Target, a DUF4254 domain-containing protein from Nocardia (possibly a single domain of it): MTKTRIAGMHATRTDIEAGAVLPTSLELLRAVRGHSVDAAGGPLARLVSSYALRLAELHATDISKMAYTDIRPSCDNILDRLETLLTAALPHLPAEDIRAIGRTIERIARASVELHRALRHLGGADDRVRLMCRQTAALADHYTDLTRPAALRQPWLPRA

Starting design, a 76-residue minibinder: MSEEVKKALRELIKNYKKTGIKDKKAEKTFKKIEKGELSIREVLLFLILLMYEMDKKGNKKVVKLVEDTIEKILSD

The predicted pose of the binder on its target:
């Protein structure tokens, strides 16, 4: 069993499930708005949520035009770090799935920033705001679908 | 491995030893990391597993130090 090669971490490997490794869509949505990420998720889920917040902060400065900067390199750097972290934590997932998770986290962060700004300027009854709510929810659902297989598969999980 | 990462590892090892946990395999792994004998993926996986073990034991200080070390590795 590969878990014994990393010293006495055997029992901890069993406790690392997708729900404990990756934040839920709800946790991501709370994090990108600056709320506490001390929800039920494990320490790695909190760390992933902090990357989502960093992406949201970058997109917030871009949409506000407070400074003329190209945010793409900074976003790509954050995504590279996130993908490296997830690759180490979820070695059973293909690299394409890891990239898709990262891209979807960024899309959620951007959508949340745009929605929040639209709410402030247009109000919650505006049809454009309502469409943005549905689009954000669809991204959250897509993220949940993408991460569901990680919750069900650990390379060394016993059959019973 | 950058000097920032090495400094973070030293602080983590110091505080891990203060826990009184006697885990010879973990100490051996720390030594391998300091010698540069593990790949980045192996180091990250060890730190992630350590983070979960310390979180389960309620040691928030060591969890934070592990998170800081991971952050420094990823920014390297």
């Amino acid at each position: 069993m590969t878990k014994t090669r990393i010293a006495g971490m055997h029992a901890t490997r069993t406790d690392i499930e997708a729900g404990a490794v990756l934040p839920t869509s709800l946790e991501l949505l709370r994090a990108v708005r600056g709320h506490s990420v001390d929800a039920a998720g494990g320490p790695l889920a909190r760390l992933v949520s902090s990357y989502a917040l960093r992406l949201a902060e970058l997109h917030a400065t871009d949409i506000s035009k407070m400074a003329y900067t190209d945010i793409r390199p900074s976003c790509d750097n954050i995504l590279d770090r996130l993908e490296t972290l997830l690759t180490a934590a979820l070695p059973h997932l293909p690299a394409e799935d890891i990239r898709a998770i990262g891209r979807t986290i960024e899309r959620i962060a951007r959508a949340s920033v745009e929605l929040h700004r639209a709410l402030r300027h247009l109000g919650g009854a505006d049809d454009r705001v309502r469409l943005m709510c549905r689009q954000t929810a669809a991204l959250a659902d897509h993220y949940t679908d993408l991460t569901r297989p990680a919750a069900l598969r650990q390379p060394w999980l016993p059959r019973a | 491995m950058s000097e920032e990462v090495k400094k973070a590892l030293r602080e983590l090892i110091k505080n891990y030893k203060k826990t009184g946990i006697k885990d010879k395999k973990a100490e051996k792994t720390f030594k391998k990391i300091e010698k540069g004998e593990l790949s980045i993926r192996e180091v990250l996986l060890f730190l992630i597993l350590l983070m979960y073990e310390m979180d389960k034991k309620g040691n928030k200080k060591v969890v934070k130090l592990v998170e800081d070390t991971i952050e420094k590795i990823l920014s390297d």

In the starting model, the binder's third and fourth helices lay against a largely nonpolar patch of the target. From helix 3, binder L44 and I48 covered target L85, A88 and A89 between them, while M51 and Y52 rested on target P43 and L44. Binder L45, F46 and L49 reached the target's N-terminal stretch at I6, T12 and I16, and D55 paired with target R46. From helix 4, binder E71 engaged target Y51 and R54, and L74 lay against target R81, T84 and L85.

Every structure and every effect on binding described here was predicted by computer, not measured.

## Variant 1: positions 46 and 48

With F46->W and I48->T, the modelled interface deteriorated. Binder I48 had packed against target L85 and A89, which the smaller, polar threonine only grazed. The tryptophan met target A7 instead of I6, and the binder shifted, bringing its E67 into a salt bridge with target R46. Thinner cover of the nonpolar patch is a plausible cause, although neither mutation was tested alone.

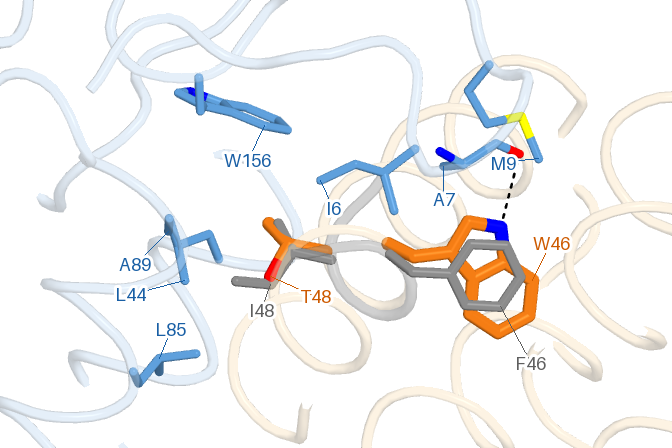
I48->T and F46->W near target I6, A7, L85 and A89, with old side chains gray, new ones orange and target residues blue. Here and below, any dashes link polar atoms that lie close in one sampled model; a bond that most other predictions lack is treated as absent in the text.

## Variant 2: positions 52 and 74

Y52->M and L74->E made the modelled interface deteriorate sharply, leaving no reliable placement for the binder. Its Y52 had packed on target I16, A20, P43 and L44 and hydrogen-bonded to the A20 backbone. Methionine offers neither a ring nor a hydroxyl, and glutamate put a charge where leucine had touched target T84 and L85. Either change could have been costly.

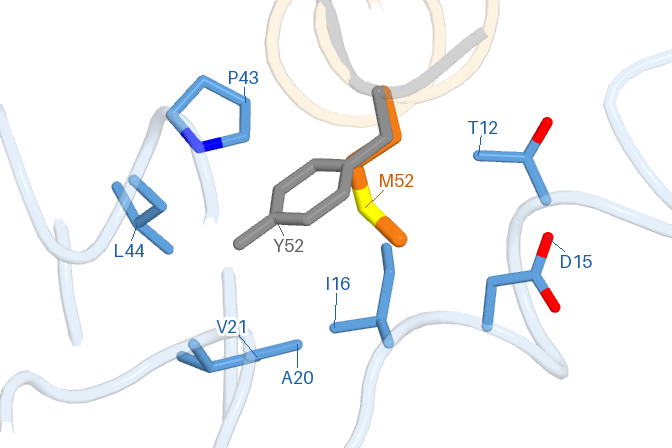
Y52->M, laid onto the earlier design's pose, near target I16, A20, P43 and L44.

## Variant 3: positions 46 and 56

The modelled interface deteriorated under F46->Y and K56->G. The tyrosine did not keep the phenylalanine's contact with target I6, and in the shifted pose binder L49 left target I16. Position 56 made no steady contact before or after, but glycine tends to destabilize a helix and may have acted indirectly.

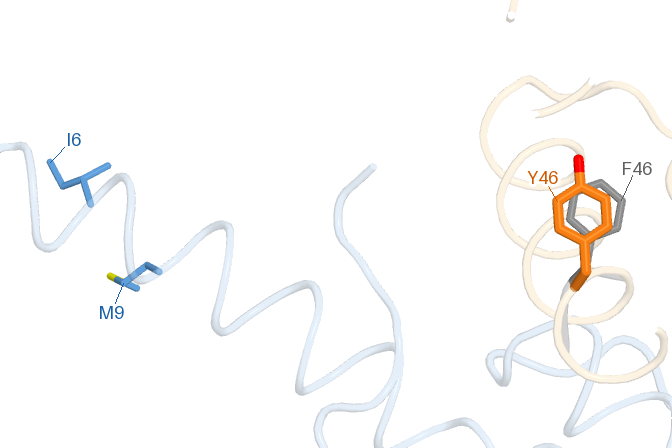
F46->Y near target I6 and M9.

## Variant 4: positions 52 and 56

Pairing Y52->F with K56->R caused the modelled interface to deteriorate. Phenylalanine still packed on target A20, P43 and L44, but the pose moved, and both the I16 contact and the hydrogen bond to the A20 backbone disappeared. Since the arginine, like the lysine, found no steady partner, the missing hydroxyl is the likelier explanation.

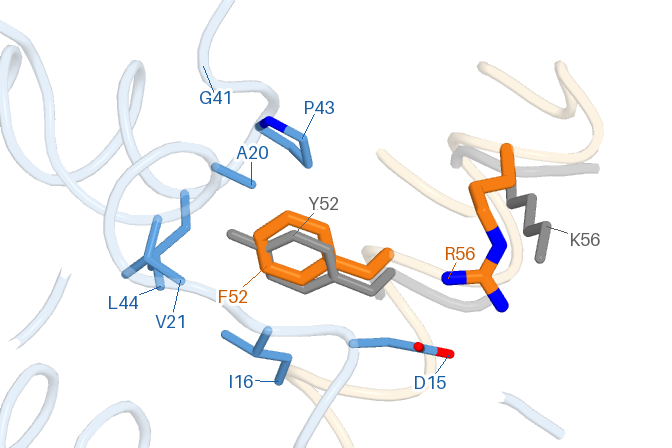
Y52->F and K56->R with target I16, A20, P43 and L44.

## Variant 5: positions 51 and 53

After M51->E and E53->W, the modelled interface deteriorated severely, and no dependable pose emerged. Binder M51 had lain on target P43 and L44, which offer nothing to compensate a buried carboxylate. That mismatch may account for the result, though a contribution from the bulky tryptophan, at a position previously without steady contact, cannot be excluded.

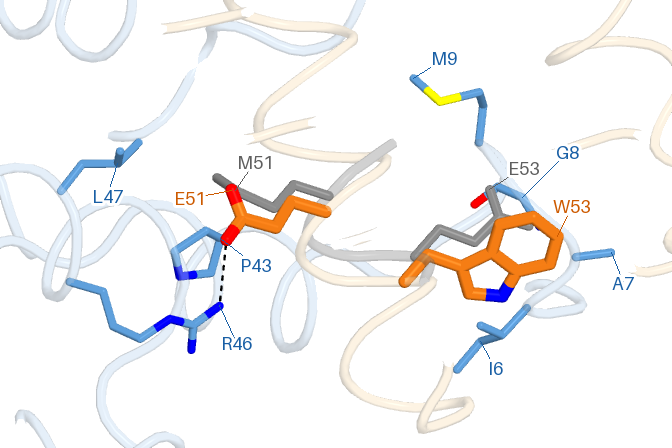
M51->E and E53->W with target P43, R46 and L47.

## Variant 6: positions 45 and 55

L45->I together with D55->G brought a large deterioration of the modelled interface. Glycine gave up the aspartate's packing on target P43 and its salt bridge to R46, while residue 45 moved from target I6 to A88. In the new pose binder I48 also reached A88 and binder E67 paired with R46. These gains apparently could not offset the missing side chain and a potentially looser helix.

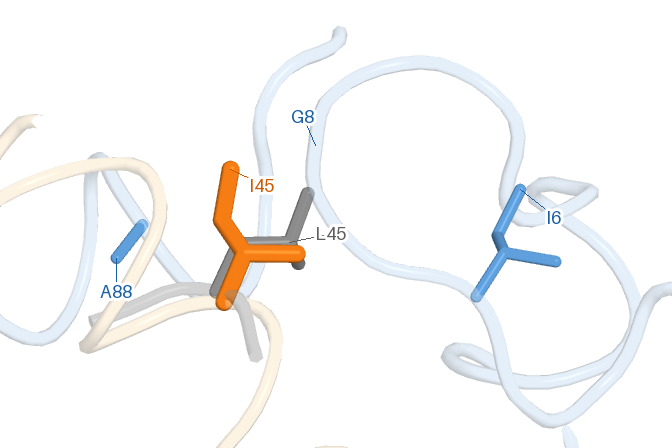
L45->I near target I6, G8 and A88.

## Variant 7: positions 23 and 25

D23->S and K25->L left the modelled interface essentially unchanged. Binder residue 23, in a loop, had no steady contact in either form. On helix 2, the leucine packed on target A7 and G8, where lysine had only brushed G8. This extra contact at the periphery brought no evident benefit, and the starting design remained the best so far.

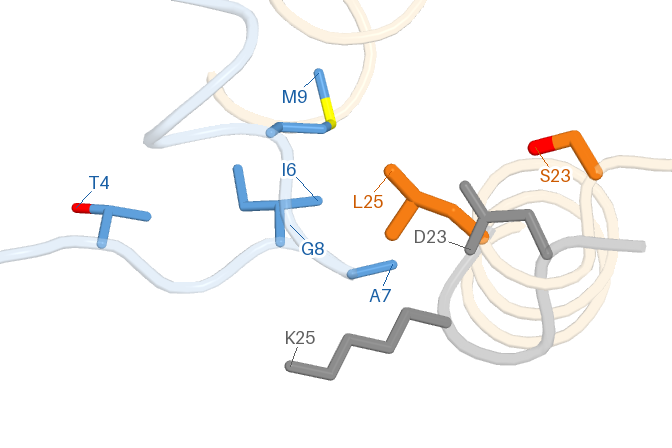
K25->L and D23->S near target A7 and G8.

## Variant 8: positions 56 and 67

The modelled interface deteriorated greatly with K56->E and E67->M, and the binder could not be placed with confidence. Binder K56 had made no steady contact, and E67 had only skimmed target P43 and R46. Removing an acid near that arginine may have mattered, but such light contacts do not explain so large an effect.

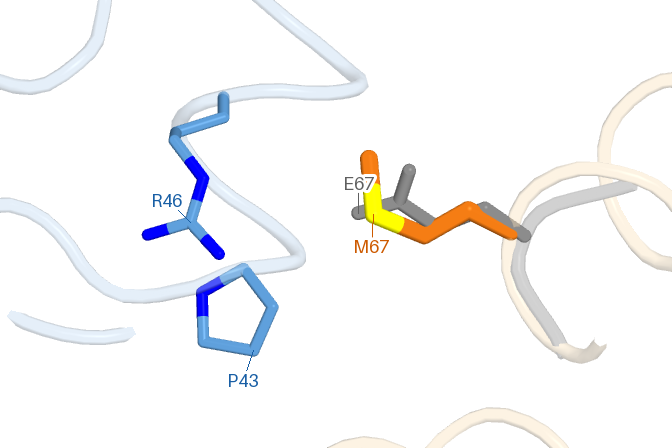
E67->M, laid onto the earlier design's pose, beside target P43 and R46.

## Variant 9: positions 49 and 56

L49->P and K56->A led the modelled interface to deteriorate. Binder L49 had packed on target T12 and I16. In the shifted pose the proline met target W156 instead, as did binder I48, and the alanine grazed target P158. Binder L45 and I48 gained contact with target A88, but D55 lost its salt bridge. Proline lacks the amide hydrogen that a helix needs and may have distorted helix 3.

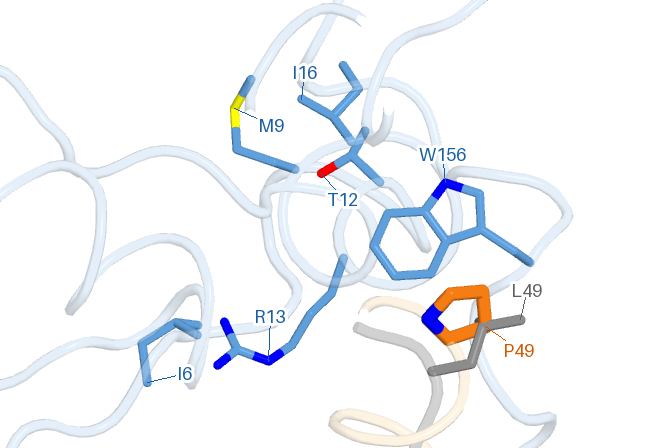
L49->P with target T12, I16 and W156.

## Variant 10: positions 49 and 51

Introducing L49->K and M51->F made the modelled interface deteriorate markedly. The lysine held no steady contact where leucine had covered target T12 and I16. The phenylalanine kept target P43 but exchanged L44 for L47, and as the binder moved, its E71 lost the hydrogen bond to target Y51. A charge in place of nonpolar packing and a rigid ring in place of flexible methionine are both credible causes.

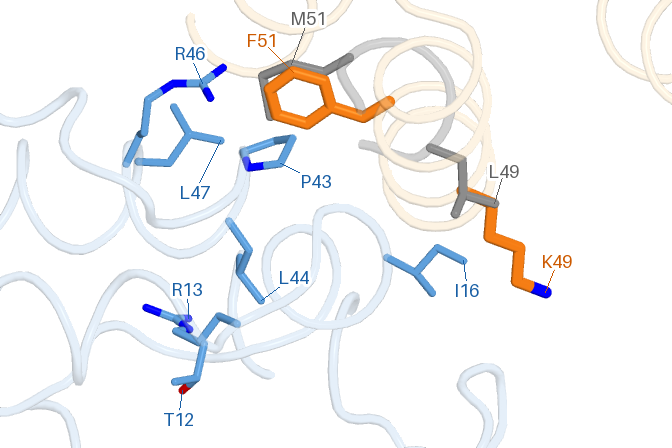
L49->K and M51->F with target T12, I16, P43, L44 and L47.

## Variant 11: positions 41 and 55

With R41->Q and D55->Y, the modelled interface improved. Binder R41 had scarcely reached target T87 and A88, whereas glutamine packed on both and hydrogen-bonded to the A88 backbone. The tyrosine gave up the salt bridge to target R46 but lay over G42 and P43, where exposed backbone and a proline ring suit an aromatic face.

The pose shifted, bringing binder L45, I48 and L49 onto target W156, while binder E71 lost its hydrogen bond to target Y51. The new nonpolar packing probably outweighed the lost polar contacts. Both mutations were carried forward, their separate contributions unknown.

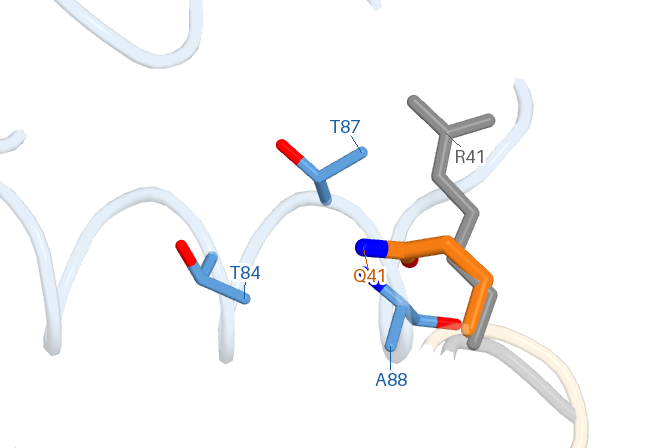
R41->Q beside target T84, T87 and A88.

## Variant 12: positions 56 and 75

Adding K56->Y and S75->A improved the modelled interface. Residue 56 still had no steady contact, and residue 75 still only brushed target R81. The gains lay elsewhere: binder Y52 hydrogen-bonded to the backbone of target L44, and binder E71 regained its bond to target Y51. Alanine favors a helix more than serine does, but the mutated residues' own contacts do not explain the result. This variant became the best design so far.

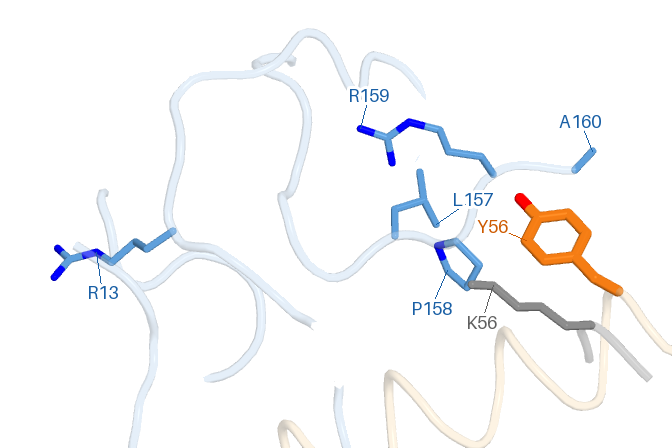
K56->Y near target L157, P158, R159 and A160.

## Variant 13: positions 41 and 52

Q41->R and Y52->D caused a steep deterioration of the modelled interface. Binder Y52 had been nested among target V21, G41, G42, P43, L44 and W156, hydrogen-bonding to the backbone of G41 and L44. The short, charged aspartate only grazed target G19 and P43, and the restored arginine lost the glutamine's hold on T87 and A88. The binder shifted, and its added contacts, I48 with target A88 and L74 with target Y51, seem to have been poor compensation.

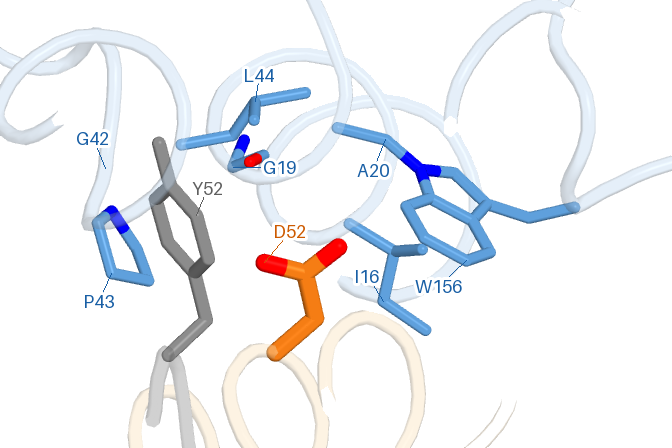
Y52->D with target G19, G42, P43, L44 and W156.

## Variant 14: positions 42 and 45

The modelled interface held about level with E42->Q and L45->Y. Binder residue 42 made no steady contact either way. The tyrosine traded the leucine's packing on target W156 for I6 and P91, and binder I48 gained target A88. One set of nonpolar contacts apparently substituted for another, and neither mutation was kept.

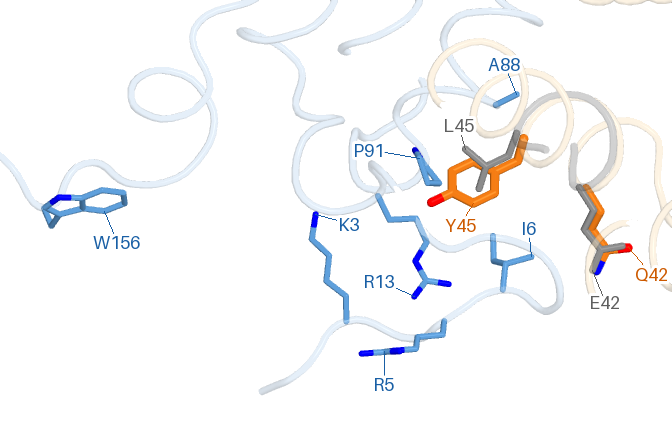
L45->Y and E42->Q with target I6, A88, P91 and W156.

## Variant 15: positions 49, 60 and 73

Combining L49->I, K60->E and I73->V improved the modelled interface. Isoleucine kept the leucine's contact with target W156 but not with M9. Binder K60 had lacked a steady partner, whereas glutamate formed a salt bridge with target R46, the arginine once paired with binder D55. Residue 73 remained without steady contact.

Along the target's C-terminal tail, binder E53 now packed on P158, and binder Y56 on R159 and A160. The charge pairing and this wider coverage are plausible reasons for the gain, although no mutation was isolated. All three were carried forward.

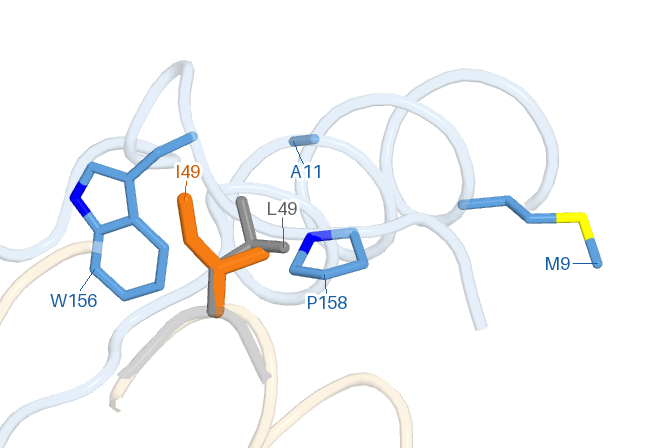
L49->I near target M9, W156 and P158.

## Variant 16: positions 52 and 67

Under Y52->W and E67->P, the modelled interface deteriorated substantially. Tryptophan kept target G42 and P43 and reached D15 and G19, but lost the tyrosine's backbone hydrogen bonds and its packing on V21, L44 and W156 to P158. In the altered pose, binder E53 and Y56 left target P158, and binder Y55 left G42. The proline only brushed target L47, as the glutamate had R46. The larger ring may have fitted poorly, and proline may also have disturbed helix 4.

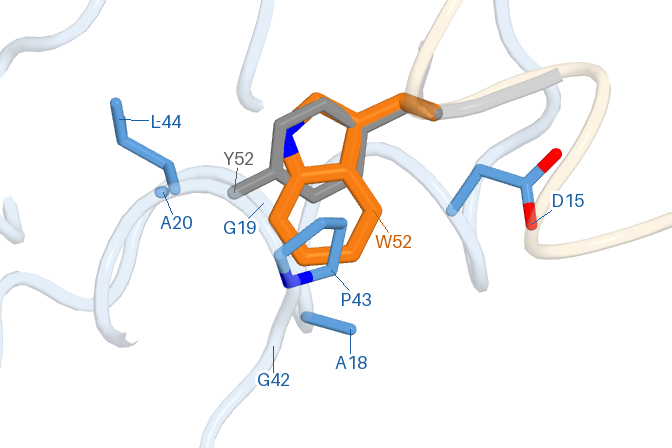
Y52->W, with the old binder laid onto the new pose, near target D15, G19, G42 and P43.

## Variant 17: positions 40, 71 and 74

I40->L, E71->F and L74->E made the modelled interface deteriorate heavily. Residue 40 merely moved its light touch from target T84 to R81. Phenylalanine packed on target L47 and S50 but could not reproduce the glutamate's hydrogen bond to Y51 or salt bridge to R54. The new E74 hydrogen-bonded to target Y51 and formed a salt bridge with R81, yet abandoned the leucine's packing on T84 and L85.

Binder Q41, Y52 and E53 also lost contact with target T87, V21 and P158, respectively. The new polar bonds apparently did not make up for the contacts they displaced.

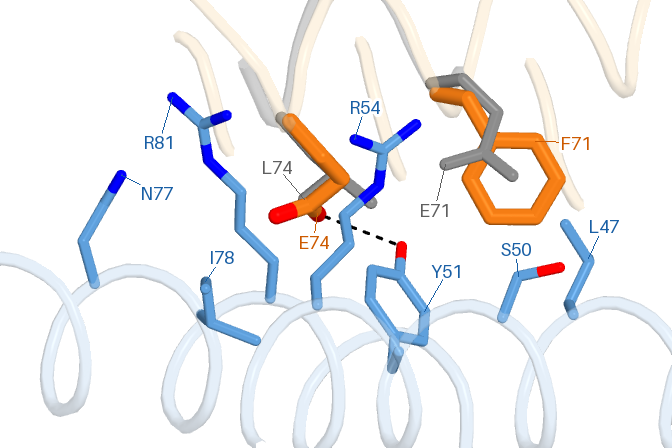
L74->E and E71->F, with the old binder laid onto the new pose, near target L47, S50, Y51, R54 and R81.

## The final design and the target's preferences

Variant 15 was the best design overall, carrying R41->Q, L49->I, D55->Y, K56->Y, K60->E, I73->V and S75->A. Its modelled interface was confidently predicted and had improved greatly over the start.

Final sequence: MSEEVKKALRELIKNYKKTGIKDKKAEKTFKKIEKGELSIQEVLLFLIILMYEMYYKGNEKVVKLVEDTIEKVLAD

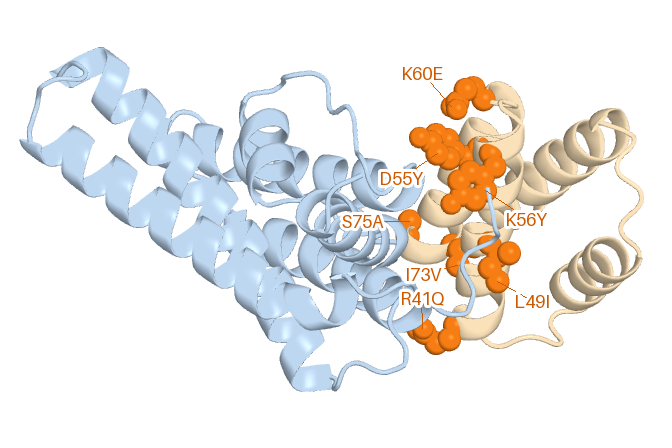
The whole final complex, with the target pale blue, the binder pale orange and side chains that differ from the start as orange spheres.

The predictions favored a nonpolar face on binder helix 3, with L44, L45, I48 and I49 covering target T84, L85, A88, A89 and W156, and M51 on target P43 and L44. At its center they favored tyrosine at 52, whose ring packed between the target's P43 region and tail while the residue hydrogen-bonded to target backbone. Every variant replacing it fared worse, though always alongside another mutation. Tyrosines at binder 55 and 56 extended the cover over target G42, P43 and the tail, and leucine at 74 covered target T84 and L85.

Around this core, the models favored polar groups with specific partners: binder Q41 for the backbone of target A88, E60 for target R46, and E71 for target Y51 and R54. Position 45 tolerated tyrosine, and changes at 23, 25 and 42 appeared to matter little. With the caution that mutations always came in combination, the predictions argued against glycine or proline in the contacting helices, a small polar residue at 48, and charged side chains at 49, 51, 52 or 74.